Student: A tryptophan on a strand, flanked by acidic loops, marks the site on this target, a bacterial VOC family protein. The target sequence is: MKLNQVTVTVDNMDAAIAFYERLGMTLIVHTHERYARFELPGGETFSLHLGDRPGTDGPALYFEVENVDTEYDRLRRAGIEFDTEPVTQSWLWREAWFSDPAGNRLCLYRAGENRRFPPWRKKG

The starting binder is a nanobody: QVQLVESGGGLVQAEGSLRLSCLVSGDVLIIFAMGWYRQAPGKQREFVARIASTGKTRYADSVRGRFTISKDNSKKTLYLQMGSLQPEDTAVYYCRLNSYYGYWGQGTQVTVSS

How do the two meet?

Tutor: Every structure and effect here is predicted, and none comes from a binding measurement. Numbering runs sequentially along each chain, not by an antibody scheme. That tryptophan is the target's W97, and the binder's F32 and Y100 lie against it. In CDR1, L29 touches target W91. CDR2 gathers around target D83, while CDR3 runs past target R105.

Student: Is binding enhanced by T57L/R58P/R96N/G102A?

Tutor: No, it is predicted to be greatly diminished, with no reliable pose. Binder R96 had hydrogen-bonded to the backbone of target G55, while the other three only grazed target E81 or R105. Asparagine has less reach than arginine, and proline constrains the CDR2 backbone, but either explanation is an inference.

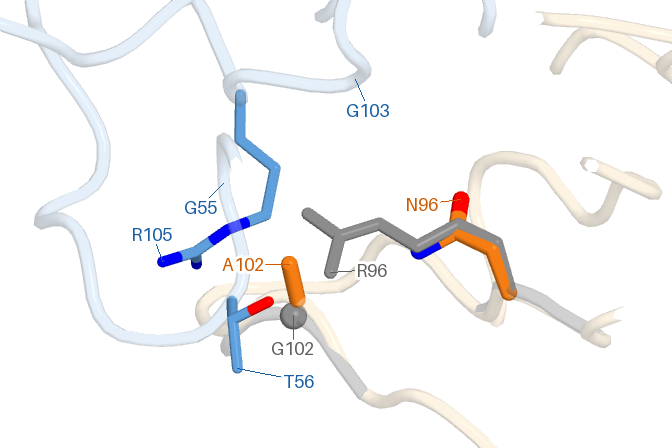
R96N and G102A overlaid on the earlier pose near target G55, T56 and R105, with old side chains gray, new ones orange and target residues blue. Throughout, dashed lines are the polar contacts of just the one model drawn; only those that persist from model to model count as bonds in the text.

Student: Does F32Y/N98S make a better binder than the working design?

Tutor: No, a much poorer one in the prediction, which cannot place it with confidence. In CDR1, F32 rested on target T84 and W97. In CDR3, N98 hydrogen-bonded to target S99 and leaned on target R105. The added hydroxyl may crowd the first site, and serine may fall short at the second.

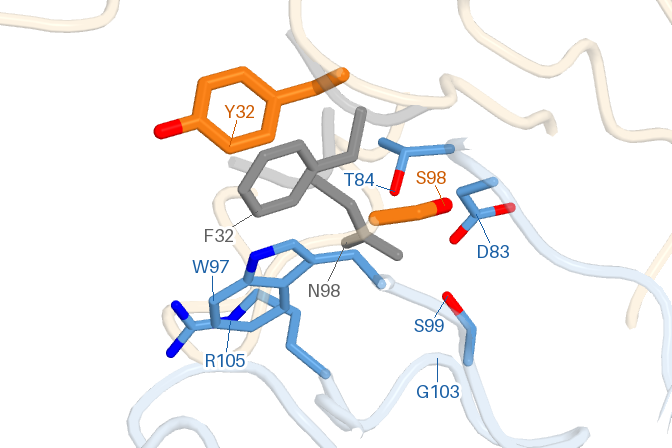
F32Y and N98S overlaid on the earlier pose beside target T84, W97, S99 and R105.

Student: Is R58N/R96Y better, worse or the same?

Tutor: Far worse, as modelled, and the pose becomes uncertain. Binder R96 sat near target R105, so removing its charge might seem helpful. Yet tyrosine may not reproduce its bond to target G55, and losing binder R58 takes another positive charge away from a largely acidic site.

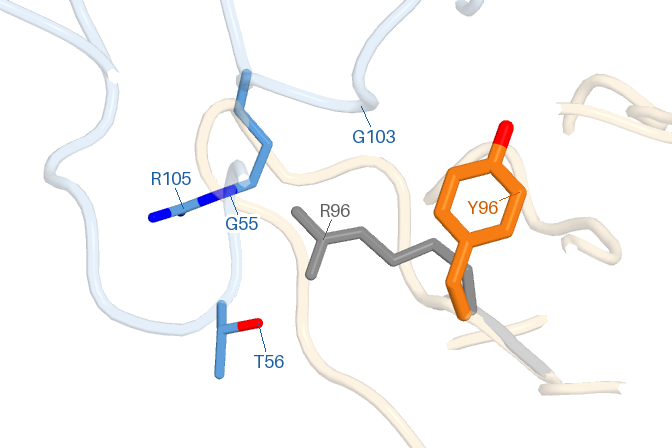
R96Y overlaid on the earlier pose near target G55, T56 and R105.

Student: Is T54S/K56E an upgrade?

Tutor: No, a steep predicted downgrade, without a dependable pose. In CDR2, serine lacks the methyl group that T54 could press against target T84. Binder K56 had no steady partner, but glutamate there puts a negative charge near target E81 and D83, which plausibly repel it.

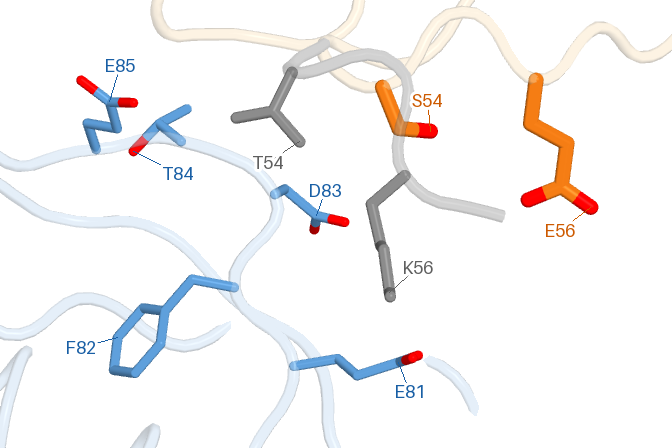
T54S and K56E beside the target stretch from E81 to E85.

Student: Explain what A33T/R50M/S53Y/Y101L does to binding.

Tutor: It severely impairs predicted binding, and no clear pose emerges. Three of these binder residues met target D83: A33 by packing, R50 through a salt bridge and S53 through hydrogen bonds to its backbone. Methionine cannot keep the salt bridge, and the larger residues at 33 and 53 may crowd the loop. Binder Y101 was only at the fringe.

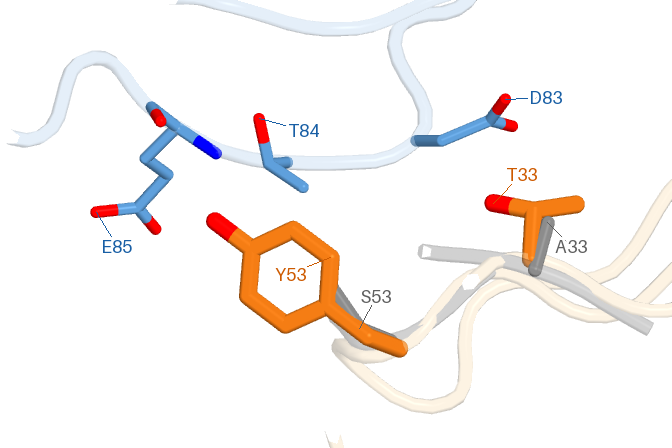
S53Y and A33T overlaid on the earlier pose next to target D83, T84 and E85.

Student: Does F32I/S53N weaken or strengthen the grip?

Tutor: Neither, the computed grip is essentially unchanged. Binder I32 keeps the contact with target W97 and touches D83 in place of T84, so an aromatic ring is not essential there. Binder N53 retains the backbone bond to D83 and now lies against T84.

Elsewhere, binder K56 and R58 form salt bridges with target E81. In exchange, A33 leaves target D83, R96 loses its bond to target G55, and N98 loses its bond to target S99. Gains and losses appear to cancel, and the starting sequence remains the working design.

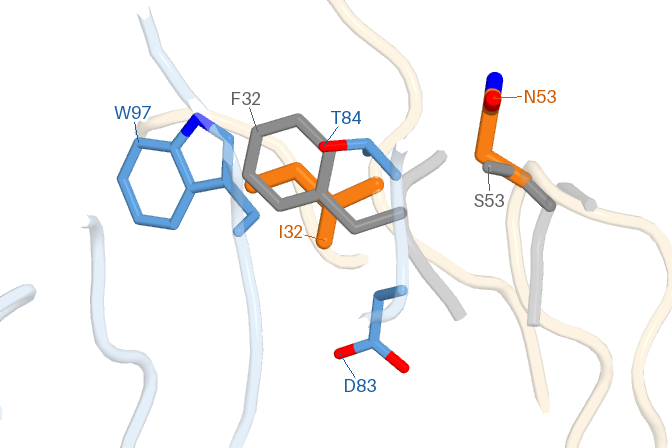
F32I and S53N with target D83, T84 and W97.

Student: Is binding enhanced by F32M/Y100H?

Tutor: No, the prediction is that it drops sharply, leaving no trustworthy pose. Binder Y100 in CDR3 hydrogen-bonded to target Q89 and E95 and nestled against W91, E95 and W97. Histidine is shorter and probably cannot do both jobs. The flexible methionine replacing binder F32 may also contribute.

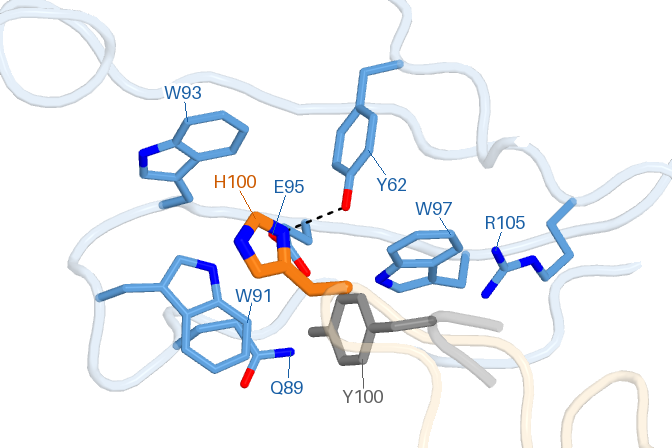
Y100H among target Q89, W91, E95 and W97.

Student: Is the I30V/F32Y/R50L/R96F version a better binder?

Tutor: No, it is expected to be far poorer, and its placement is unresolved. Binder I30 only brushed target Q89, and F32Y again adds a hydroxyl near target T84 and W97. Both arginines become hydrophobic, which removes the groups that bonded to target D83 and G55.

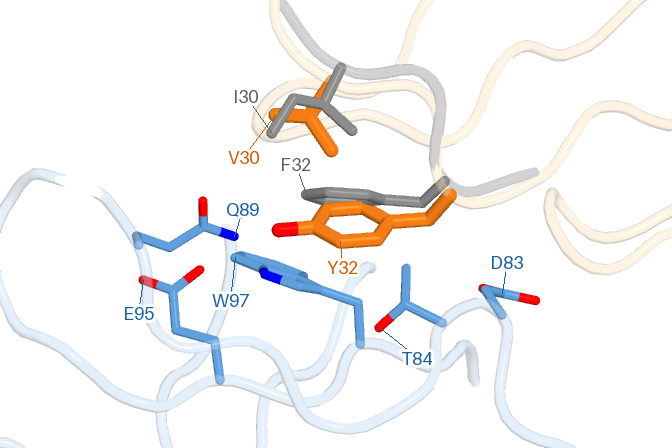
F32Y and I30V overlaid on the earlier pose near target T84, Q89 and W97.

Student: How about F32D/R50W: better, worse or the same?

Tutor: Much worse by prediction, with no settled pose. Aspartate puts a charge where binder F32 covered target W97, close to the acidic D83. Tryptophan at binder position 50 is bulky and cannot form the salt bridge with D83. Either mismatch could be enough.

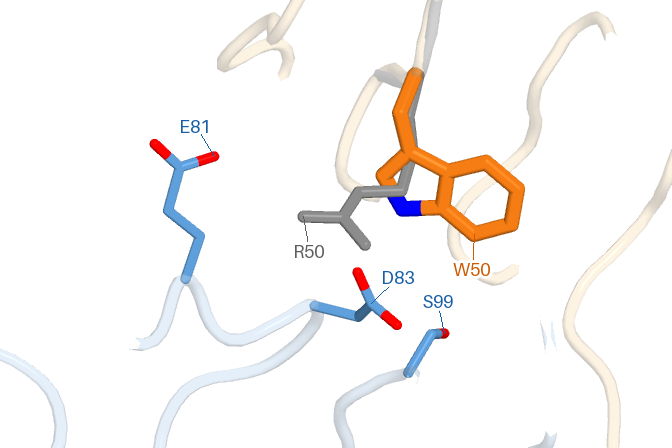
R50W overlaid on the earlier pose by target E81, D83 and S99.

Student: Would F32Y/R50Y/N98T/S99V be an upgrade?

Tutor: No, it is a large downgrade in the model, again lacking a credible pose. The salt bridge to target D83 goes, as does the amide of binder N98 that could reach target S99. Binder S99 bonded to target R105 through its backbone, which valine could do in principle, though branching may alter the loop. Every candidate with F32Y so far fares badly, but none isolates it.

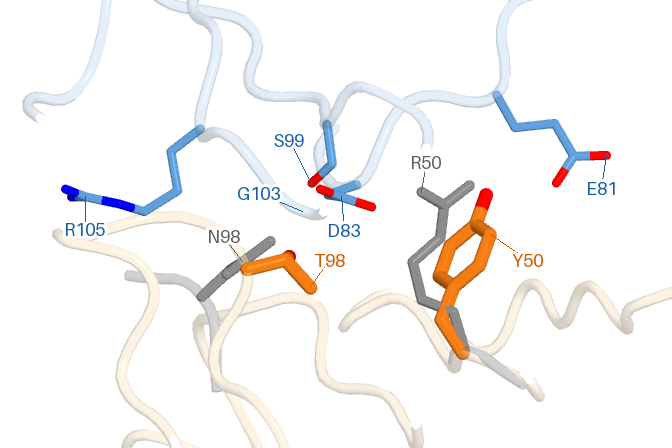
R50Y and N98T overlaid on the earlier pose near target D83, S99 and R105.

Student: What does F32S/S99N/Y100N/G102I do to binding?

Tutor: It is predicted to impair it heavily, and the binder finds no definite position. Both rings that covered target W97, binder F32 and Y100, give way to small polar groups, which probably leaves too little nonpolar contact. The changes at binder 99 and 102 might also disturb CDR3 beside target R105.

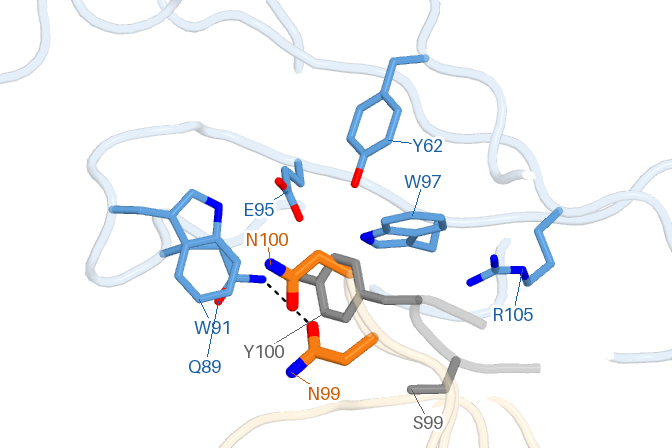
Y100N and S99N with target Q89, W91, E95, W97 and R105.

Student: Does L29F/A33R/Y100K/G102K tighten or loosen the grip?

Tutor: It loosens the modelled grip greatly, and no pose is convincing. Binder L29 touched target W91 and A33 fitted against target D83, and both grow larger. Lysine cannot match the flat ring of binder Y100, and the two new lysines sit at positions near target R105. Added positive charge probably needs the right partner, even on an acidic site.

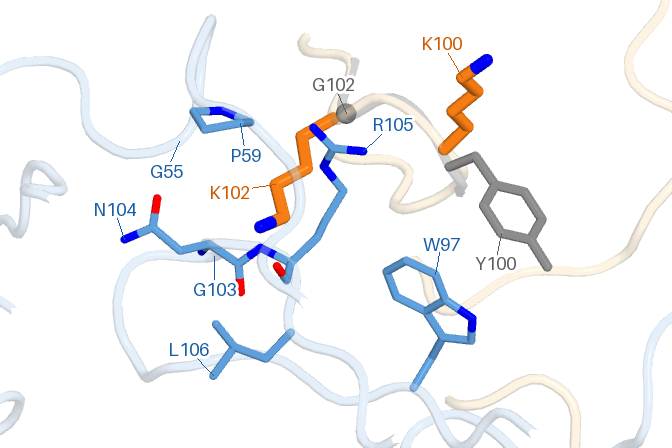
Y100K and G102K overlaid on the earlier pose near target W97, G103 and R105.

Student: Is binding enhanced by K56F/R58Y/R96T/Y101E?

Tutor: No, computed binding is strongly diminished, with the pose in doubt. Of these binder residues only R96 made a firm contact, its bond to target G55. Still, the candidate drops three positive charges and adds a negative one, which may suit the target's acidic loops poorly.

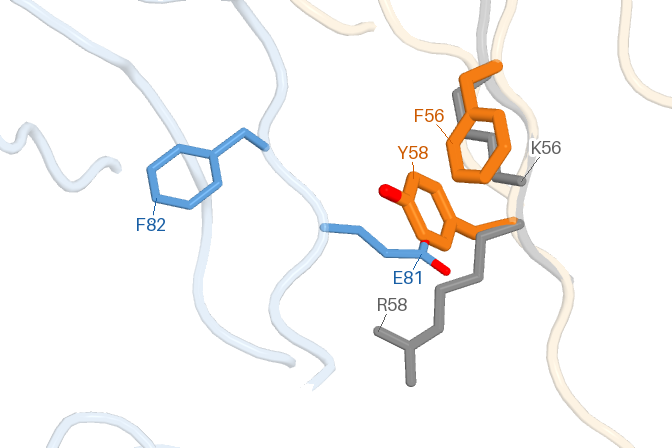
R58Y and K56F overlaid on the earlier pose beside target E81 and F82.

Student: Is K56R/R58K/N98D/Y101G a better binder than the working design?

Tutor: No, it is predicted to be much poorer and cannot be placed reliably. The CDR2 swaps preserve charge, so suspicion falls on CDR3. Aspartate changes the group with which binder N98 bonded to target S99, and glycine at 101 may slacken the loop next to Y100. The contacts do not settle the cause.

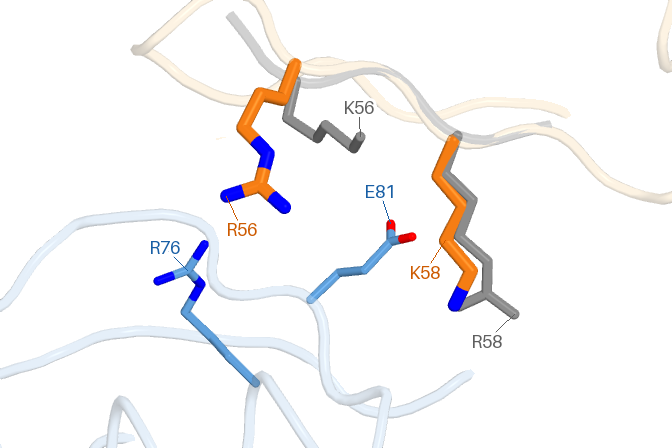
K56R and R58K overlaid on the earlier pose near target R76 and E81.

Student: Is R50Y/S99D/Y100G/Y101F better, worse or the same?

Tutor: Far worse in the prediction, with no secure pose. Binder R50 can no longer pair with target D83, and glycine at 100 removes the whole side chain that met target Q89, W91, E95 and W97. The changes at binder 99 and 101, both near target R105, cannot be judged against such losses.

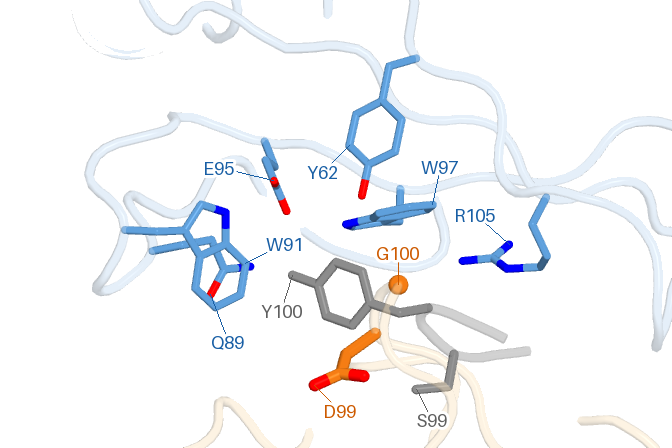
Y100G and S99D with target Q89, W91, E95, W97 and R105.

Student: Is F32I/T54I/K56R/G102N an upgrade?

Tutor: Yes, a predicted upgrade, with a shifted pose. Binder I32 lies against target D83 and W97. Where T54 touched only target T84, I54 spreads across D83, T84 and E85 and makes a backbone-to-backbone bond with D83. Unlike the lysine, R56 has steady partners, resting on target E81 and hydrogen-bonding to the backbone of F82. In CDR3, G102 hardly met the target, whereas N102 bonds to the backbone of target T56 and leans on R105.

Binder I30 also reaches target W97. Binder R96 trades its bond to target G55 for one to T56 and a salt bridge with D57, while A33 and S53 each lose a contact with target D83. No single substitution can take the credit, and all four pass into the working design.

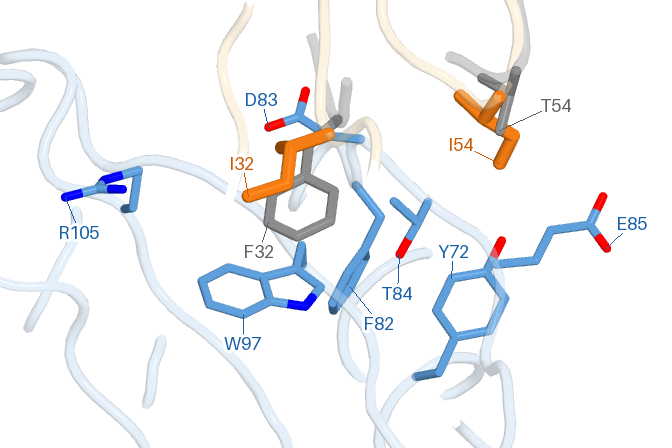
T54I and F32I with target D83, T84, E85 and W97.

Student: Explain what I30F/S53Q does to binding.

Tutor: It enhances predicted binding over the new working design. In CDR1, I30 touched only target W97, while the broader ring of F30 covers T84, V87, Q89 and W97. Binder Q53 keeps the backbone bond to target D83 and adds contact with T84. Binder Y100 also recovers its bond to target Q89 and its packing against E95. Fuller coverage around W97 is a plausible reason, though the two substitutions are not separated. Both are carried forward.

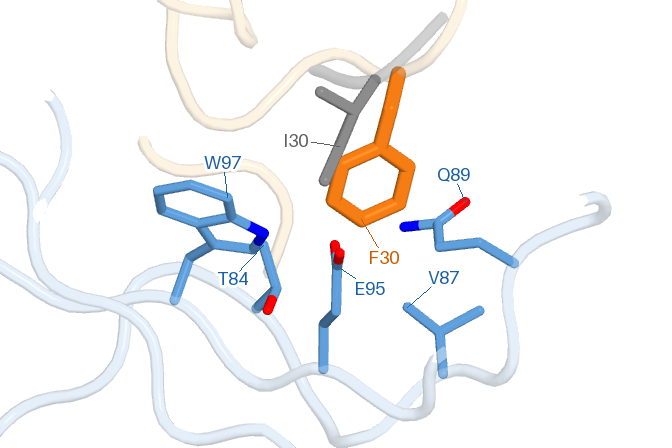
I30F against target T84, V87, Q89 and W97.

Student: Does F30S/I32F/I54S/N102S weaken or strengthen the grip?

Tutor: It weakens the expected grip drastically, and the pose becomes unreliable. Serines replace binder F30 on the patch around target W97, I54 on target D83 and T84, and N102 beside target T56 and R105. All three probably give up contact surface. Phenylalanine at binder 32 was accommodated at the start, but may fit the shifted pose less well. The working design stays as it is.

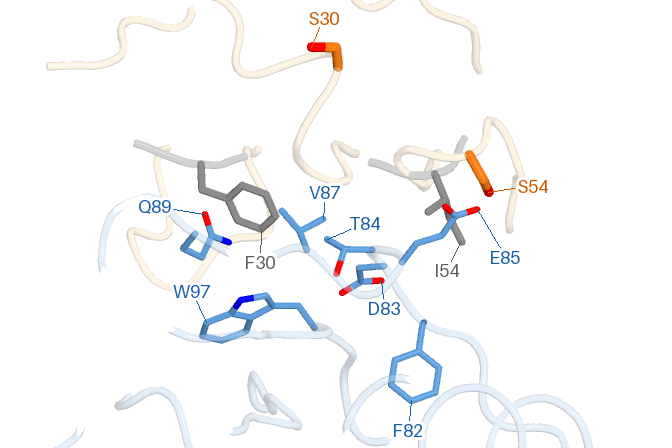
I54S and F30S near target D83, T84, V87, Q89 and W97.

Student: Which design comes out best overall?

Tutor: The one carrying I30F/F32I/S53Q/T54I/K56R/G102N. It is predicted to bind far better than the start, although its modelled interface is only moderately confident. Its sequence is: QVQLVESGGGLVQAEGSLRLSCLVSGDVLFIIAMGWYRQAPGKQREFVARIAQIGRTRYADSVRGRFTISKDNSKKTLYLQMGSLQPEDTAVYYCRLNSYYNYWGQGTQVTVSS

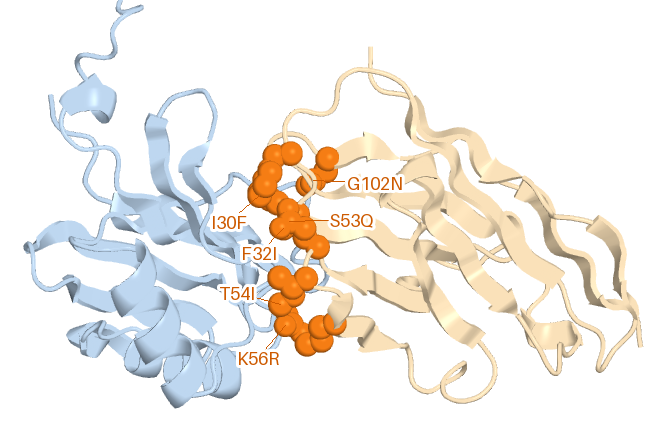
The final complex, with the target pale blue, the binder pale orange and side chains that differ from the start as orange spheres.

Student: So what does this target want from a binder?

Tutor: The predictions favor nonpolar cover around target W97 and W91, supplied by binder L29, F30, I32 and Y100, with the tyrosine also bonding to target Q89 and E95. Along the acidic loop, they favor backbone bonds to target D83 from binder 53 and 54, with glutamine and isoleucine packing against T84. Arginines suit binder 50, 56 and 96, which finally pair with target D83, with E81 and D83, and with D57, respectively. Asparagine at binder 102 reaches target T56 and R105.

They disfavor replacing binder R50, R96 or Y100, putting small polar residues at 30, 32 or 54, and bringing negative charge toward the acidic loop. Because every candidate changes several positions, these are patterns across combinations and remain uncertain for any one substitution.